The target is the Bet v I/Major latex protein domain-containing protein from Ceratopteris richardii.

Target sequence: MAAVQLIQVKGEVAQPAEKVWRCLVKYMDTEVQASMPNHFTSIRNVQGPPLTPGSIVMTTYGQEFPHYKFVKFRWDEINHEEHRFKGTVIDGGLLNKHFSHLSCTFNIQPGPTAESCVMVFGIEYVDKHDHAEHHILTEEVEKFISMFEAHLCNKN

Starting minibinder: MTERKVIEIDFNAKELEEMAEEFAQKMGGSFLEYLEENPEYTDDEKKIYRIIDFFFYLFIRLLFL

Folding the sequences together gives this model.
Amino acid sequence: MAAVQLIQVKGEVAQPAEKVWRCLVKYMDTEVQASMPNHFTSIRNVQGPPLTPGSIVMTTYGQEFPHYKFVKFRWDEINHEEHRFKGTVIDGGLLNKHFSHLSCTFNIQPGPTAESCVMVFGIEYVDKHDHAEHHILTEEVEKFISMFEAHLCNKN
Amino acid sequence: MTERKVIEIDFNAKELEEMAEEFAQKMGGSFLEYLEENPEYTDDEKKIYRIIDFFFYLFIRLLFL
């Protein structure tokens, strides 16, 4: 039986939680497509209004990922009071090849003062039975962090 | 018996700001270029968007690979 697994990335931000949340909502509503031309050729709402529970977004991959043609992503929760997004990959991408479940949570948690907060991104996934020993996500995270850790060490 | 594996990565504010700045310089797209040219954004908002962009790049790679 494959277990639910979690990858979580946290970062303290020296800005008030509500300000960070408002920027995040604006980023996701209007700015993310302009940020990602190298990763996606399109990001489209294919069902429901944007940033609404139950709505479905379809993305198409750019040249960096030539083997994956699309991902469909459903928003499950958008909670402006708790500063939380939840969503699930429902088709395409890694879901059909490596995972039977792939979802994410993003929230802004209170920091130690009113002038800080903690951004928390989480990915929950379940490996397919035939891929139970395949560690593709953990290898990608470790590779990504190693690149940045090596760079930081060289600057010192 | 169910085994849950958890991988946690935790950045303090200085580390996150530094990594987001490096990401913006090396990997930033047209939004970050627009952000720097647009006087409607405060310096604090520019920092926040660089951090958000950095986090989303990581998570988009993981979700949409």

All structures and outcomes here were computed by prediction, and none was measured in an assay.

The first design made the swap T2S in the binder's first strand, where threonine only grazed the target's A3. The predicted effect was neutral. Serine grazed the same residue, so the missing methyl group had probably contributed little. The starting sequence remained the baseline, the best design so far.

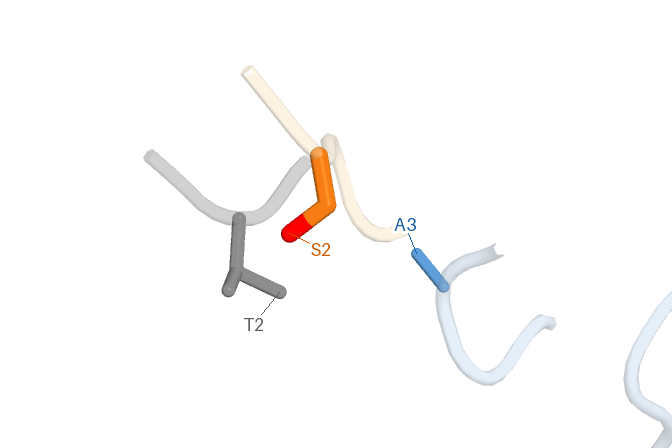
T2S beside the target's A3, with the old side chain gray, the new one orange and target residues blue. Only one of the repeated predictions is pictured each time, with dashes for its possible hydrogen bonds; the text goes by what most predictions agree on, which may be fewer bonds.

Next came I7V+F11L+D53A+R61L. In the binder's second strand, I7 touched the target's I7 and T138, and F11 touched its V9. In the third helix, D53 hydrogen-bonded to target Y27 and S35, and R61 formed a salt bridge with target E140. The predicted effect was negligible. The polar links at 53 and 61 disappeared and L61 met target F144, while both strand positions kept their backbone hydrogen bonds. Strand pairing uses main-chain atoms, which may explain its tolerance.

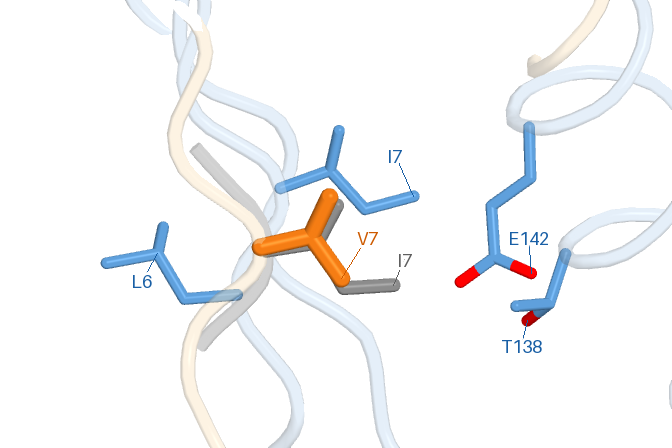
I7V with the target's L6, I7, T138 and E142.

A13S altered a first-helix residue lying against the target's E12. This design was predicted to perform much like the baseline. Serine kept the contact, and its hydroxyl found no new partner.

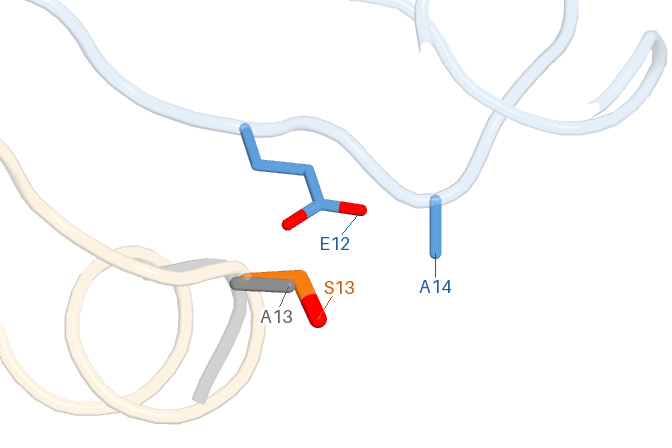
A13S near the target's E12 and A14.

F64I changed the end of the third helix, where phenylalanine contacted the target's F40, Y61 and V71. The predicted effect was positive, and this design became the baseline. Isoleucine sat against target Y61 and F65, and the neighbouring binder L63 gained a backbone hydrogen bond with target L94. A smaller hydrophobic side chain may have let the helix end settle more comfortably.

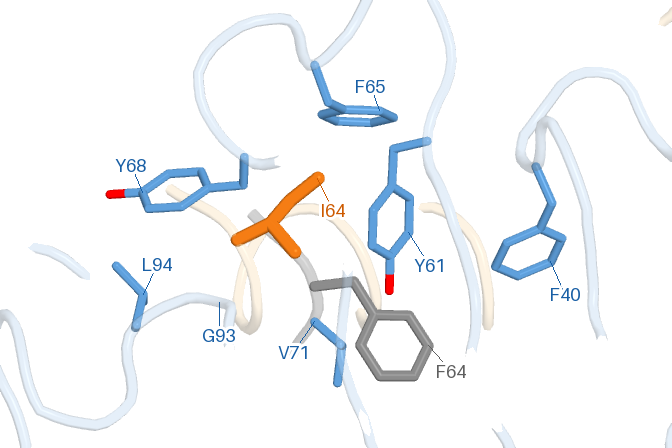
F64I among the target's F40, Y61, F65, Y68, V71 and L94.

R4K+L16D+E18I+L62R followed. Binder R4 had a salt bridge with target E124, L16 rested against target G11, and E18 brushed target A150 and N154. L62, in the third helix, lay among the target's I123, L137, E140 and V141. The predicted effect was strongly negative. The binder shifted and its strand pairing changed register. K4 reached target L6 and Q8, D16 met target H151 and K155, I18 had no lasting partner, and R62 lost the hydrophobic contacts. Replacing two leucines with charged residues was a plausible cause, although the design could not separate the swaps.

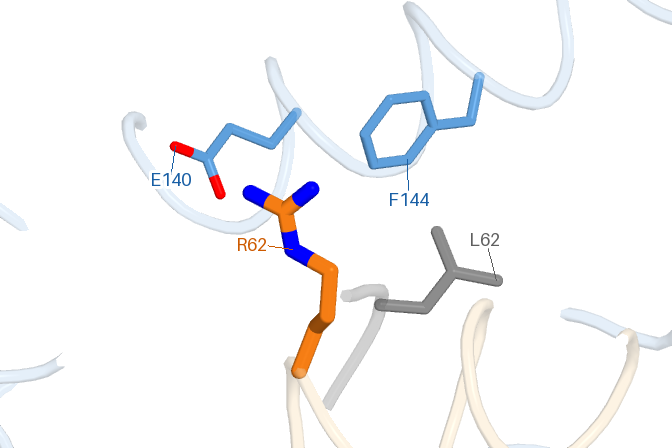
L62R with the target's E140 and F144, the old binder overlaid on the new pose.

M27Y replaced a first-helix methionine that just reached the target's N38. Its predicted effect was neutral. Tyrosine found target M147 and F148, but these added contacts brought no evident benefit.

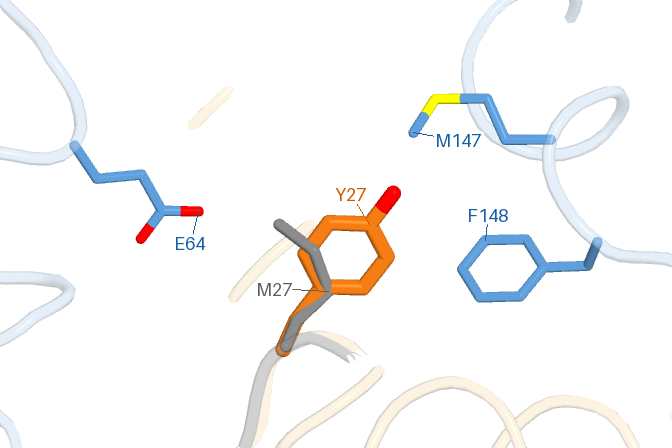
M27Y with the target's E64, M147 and F148.

R4Y changed the first-strand arginine paired with the target's E124. The prediction was essentially unchanged. Tyrosine lost the salt bridge and only skimmed target V4 and L6, suggesting that this charge pair was dispensable.

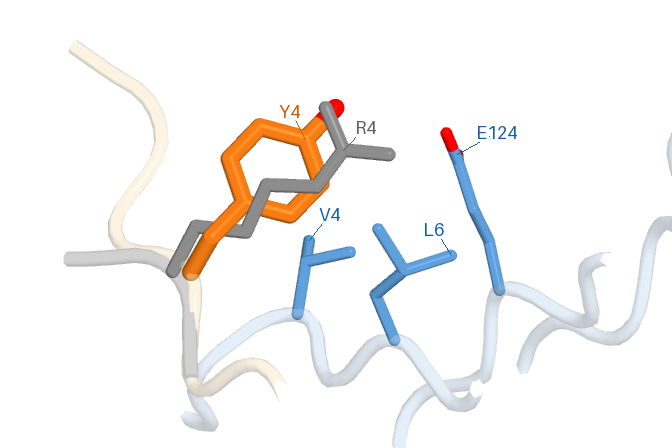
R4Y near the target's V4, L6 and E124.

In I9V+E15K+E22L+F59M, the binder's strand residue I9 had touched target V141. In the first helix, E15 hydrogen-bonded to target H151, and E22 lay by target F148 and E149. In the third, F59 contacted target C104, F106, G122 and I123. Together the swaps had no clear predicted effect. V9 kept the strand pairing, K15 grazed target L152, L22 met target F148, H151 and L152, and M59 lay against target C104, F106 and F121. Positions 9 and 59 stayed hydrophobic, which probably preserved the fit.

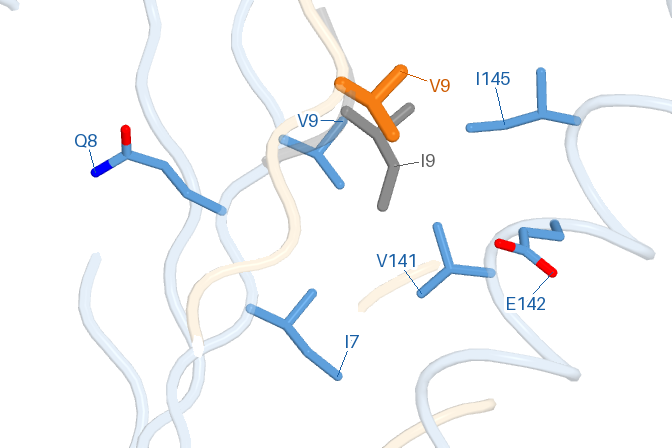
I9V with the target's I7, Q8, V9, V141 and I145.

D53I removed an aspartate that, in this baseline, hydrogen-bonded to the target's Y27 and H39. The predicted effect was again neutral. Isoleucine rested against target Y27 and S35. As with the earlier alanine, the hydrogen bonds seemed optional, perhaps because they only repaid the cost of taking a charge out of water.

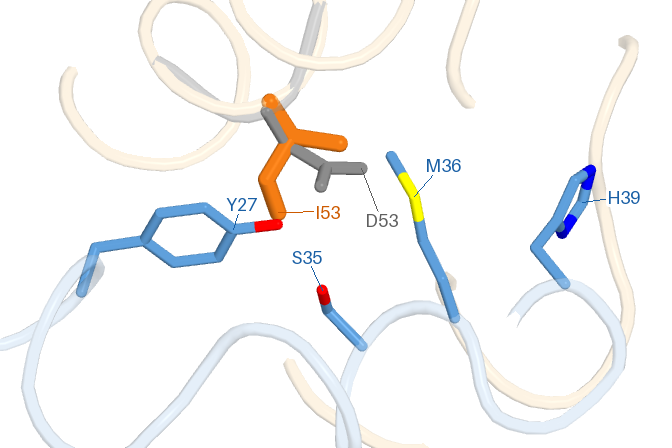
D53I with the target's Y27, S35, M36 and H39.

F23I changed a first-helix ring that contacted the target's H39, F144 and F148. Here the predicted effect was negative. Isoleucine retained both phenylalanine contacts but lost H39. Hydrophobicity alone was apparently insufficient, and the site may need the reach of a large, flat, nonpolar ring.

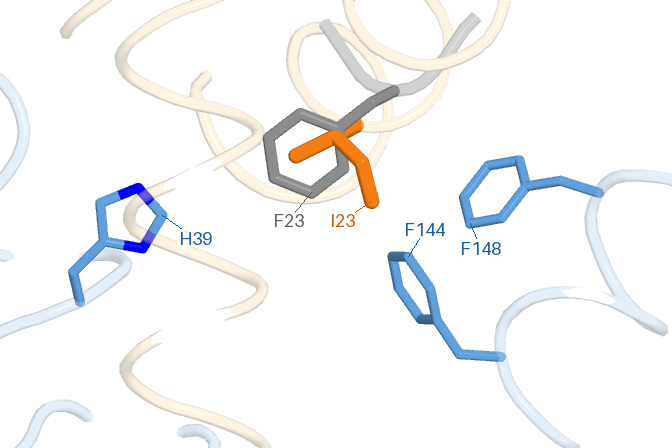
F23I with the target's H39, F144 and F148.

The next design was E18D+Y34R+D53E+F56L. Binder E18 lay at the fringe by target A150 and N154, and Y34, in the second helix, hydrogen-bonded to target E31. D53 bonded to target Y27 and H39, while F56 touched target Y27, M28 and F106. The predicted effect was negligible. D18 stayed peripheral, R34 formed a salt bridge with E31, and E53 bonded to target Y27 and S35. L56 kept the ring's partners and added target F121. Each replacement could probably do its predecessor's job.

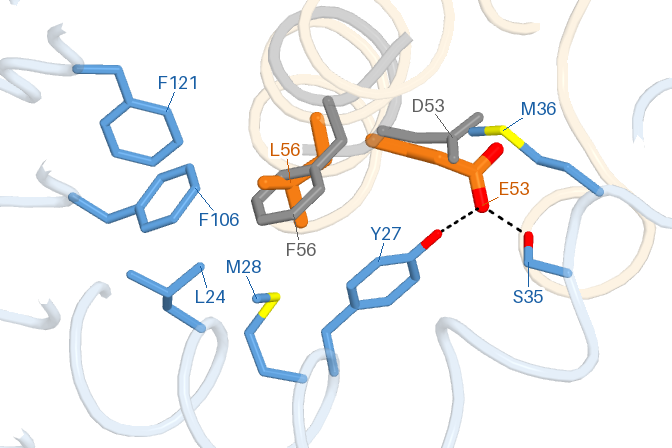
F56L and D53E with the target's Y27, M28, S35, M36, F106 and F121.

E22K+F23H+I48Q+I60S involved two binder helices. E22 had lain by target F148 and E149, and F23 by target H39, F144 and F148. I48 touched target Q15, K19, V20 and C23, and I60 touched target F40 and Y61. The combination had a negative predicted effect. The binder moved, leaving K22 and H23 without persistent contacts. Q48 retained target V20 and C23, and S60 met target F40 and F65. Making three hydrophobic positions more polar probably hurt, and the loss at 23 agreed with F23I, but no swap could be blamed alone.

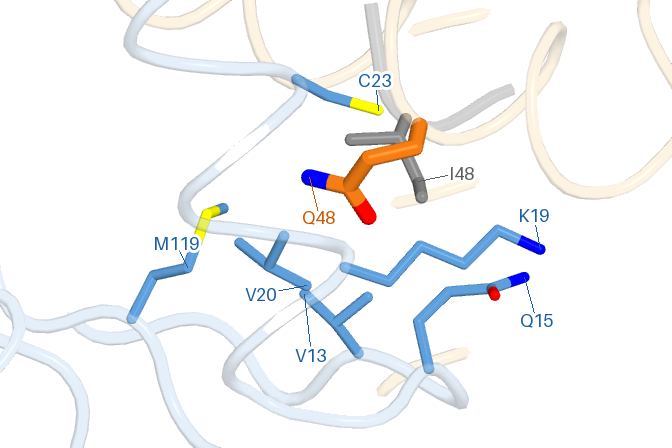
I48Q with the target's V13, Q15, K19, V20, C23 and M119.

E15S shortened the glutamate that hydrogen-bonded to the target's H151 and touched its N154. The predicted effect was negative. Serine made only glancing contact with target L152. The lost bond was an incomplete explanation, because lysine had also lost it in a neutral combination. Serine's weaker tendency to form a helix may have mattered.

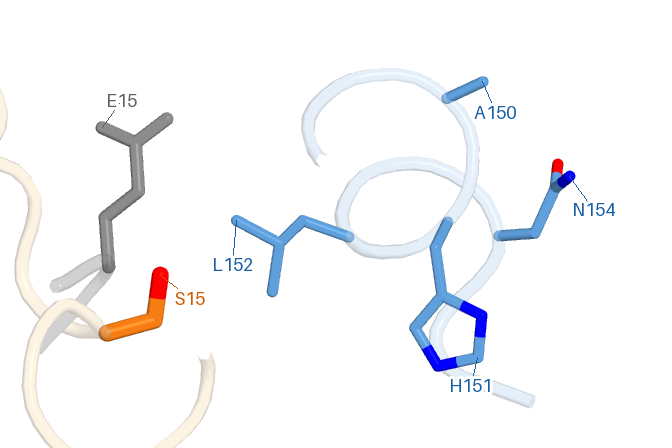
E15S near the target's A150, H151, L152 and N154.

In M27L+D44N+I52V+F56A, binder M27 had been a marginal neighbour of target N38, and D44 had bonded to target Q15 and K19. I52 contacted target C23, L24, Y27 and M119, and F56 contacted target Y27, M28 and F106. For this design the predicted effect was negative. L27 brushed target F144 and M147, and N44 lost its polar links. V52 kept only target L24 and Y27, and A56 only Y27. Shrinking two side chains on one helix face probably left a gap, though the lost K19 salt bridge could also have contributed.

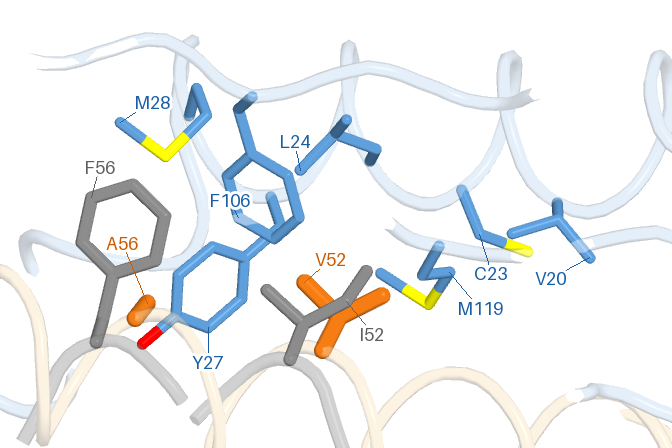
I52V and F56A with the target's C23, L24, Y27, M28, F106 and M119.

L65F enlarged the binder's C-terminal residue, which touched the target's L94, I136, L137 and E140. The predicted effect was neutral. Phenylalanine occupied a different site, against target M28, F73 and W75. The terminus seemed able to trade one hydrophobic patch for another.

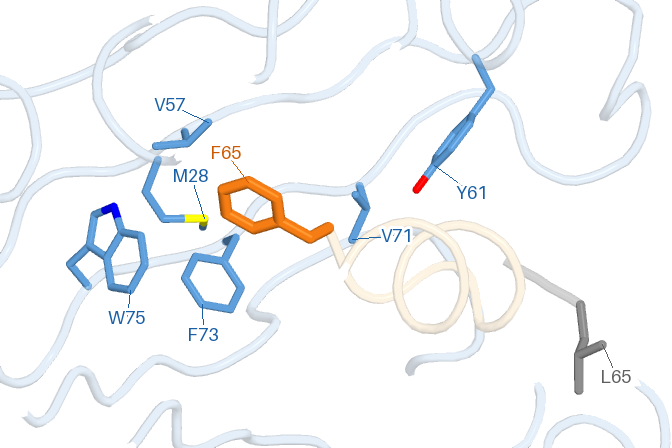
L65F with the target's M28, Y61, F73 and W75, the old binder overlaid on the new pose.

L63Y replaced a leucine that contacted the target's V89 and L102 and shared a backbone hydrogen bond with its L94. Little changed in the predicted outcome. Tyrosine turned toward target Y61, F65, H67 and Y68, while binder I64 took over V89 and L102. That exchange probably compensated for the displaced leucine.

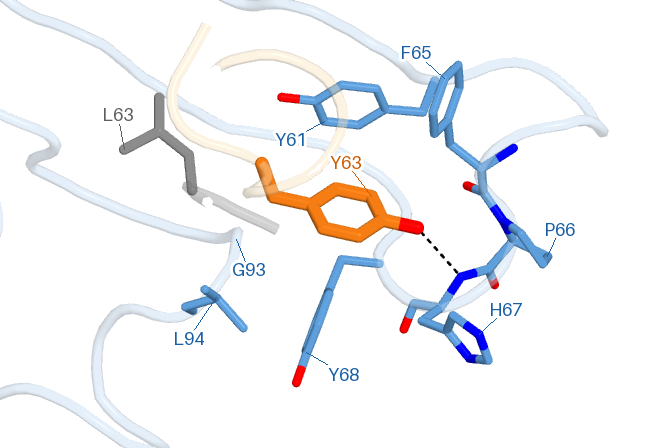
L63Y with the target's Y61, F65, H67, Y68, G93 and L94.

L16K changed the first-helix leucine lying against the target's G11. Its predicted effect was strongly negative. Lysine held no stable target contact, the binder shifted, and its strand paired in a different register, much as in the design containing L16D. Both charges thus accompanied a large loss. One contact hardly explained this, so leucine may also have supported the binder's own core.

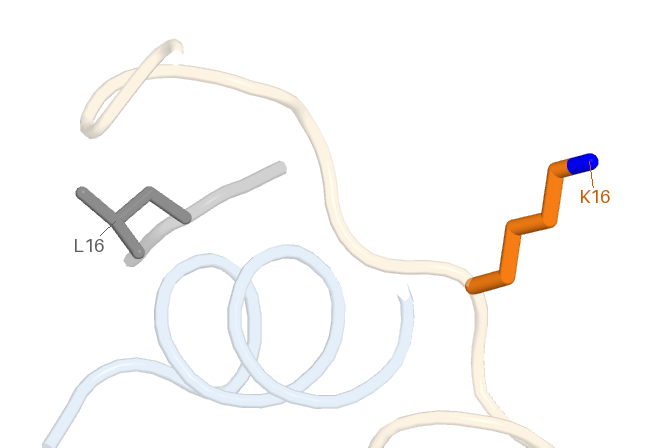
L16K, with the old binder overlaid on the new pose and no target residue close enough to draw.

In I7K+E8D+N38Q+L65N, binder I7 had paired with target L6 and Q8 and touched T138, while E8 formed a salt bridge with target K10. The loop residue N38 had no regular partner, and L65 lay by target L94, I136, L137 and E140. The predicted effect was positive, making this the new baseline. K7 kept the strand pairing and added a salt bridge with target E142. D8 retained K10, Q38 remained free, and N65 hydrogen-bonded to target E140. The new polar links to two glutamates may have helped, but none of these swaps was tested alone.

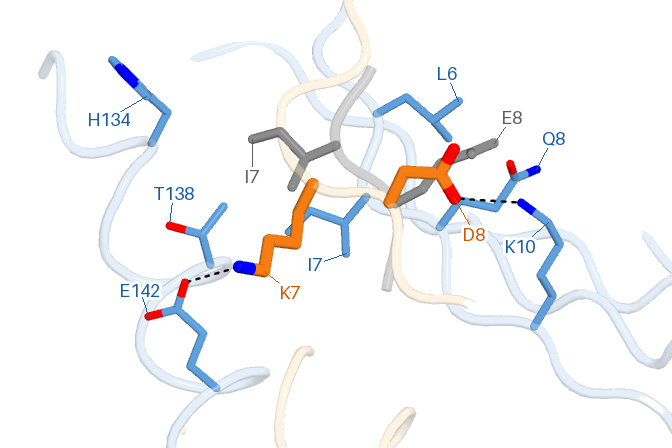
I7K and E8D with the target's L6, I7, Q8, K10, T138 and E142.

This design was the best overall, carrying F64I+I7K+E8D+N38Q+L65N relative to the start, and its interface was predicted with confidence.

Final sequence: MTERKVKDIDFNAKELEEMAEEFAQKMGGSFLEYLEEQPEYTDDEKKIYRIIDFFFYLFIRLLIN

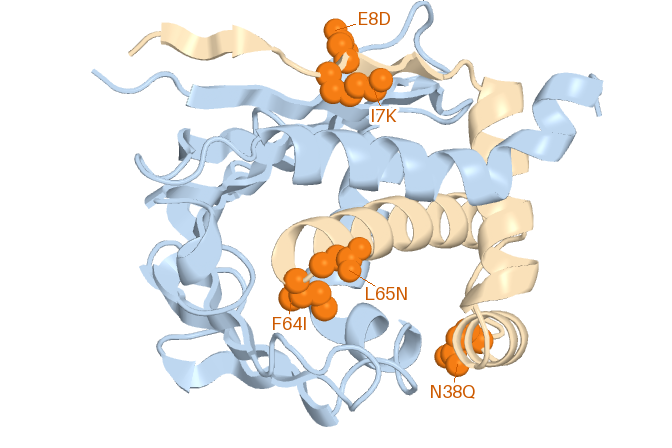
The final complex, with the target pale blue, the binder pale orange and side chains that differ from the start as orange spheres.

For this target, the predictions favored a binder strand paired along target residues V4 to E12, together with a largely hydrophobic helix. That helix used binder I48, I52, F55, F56, L58, F59, I60, L62 and L63 to contact nonpolar target residues including V9, C23, Y27, F106 and F121. Leucine at 56 and methionine at 59 were tolerated in combinations, and isoleucine was preferred to phenylalanine at 64. In the first helix, the predictions favored leucine at 16 and phenylalanine at 23, the latter against target F144 and F148.

Polar partners for the target's K10, E140 and E142, supplied by binder D8, N65 and K7, belonged to the best predicted design, although their separate value was unknown. Binder positions 2, 4, 13, 27 and 53 accepted substitutions. The predictions argued against a charge at 16, isoleucine at 23 and serine at 15. Less certainly, because the swaps came in groups, they also disfavored small or polar replacements at 48, 52, 56, 60 and 62.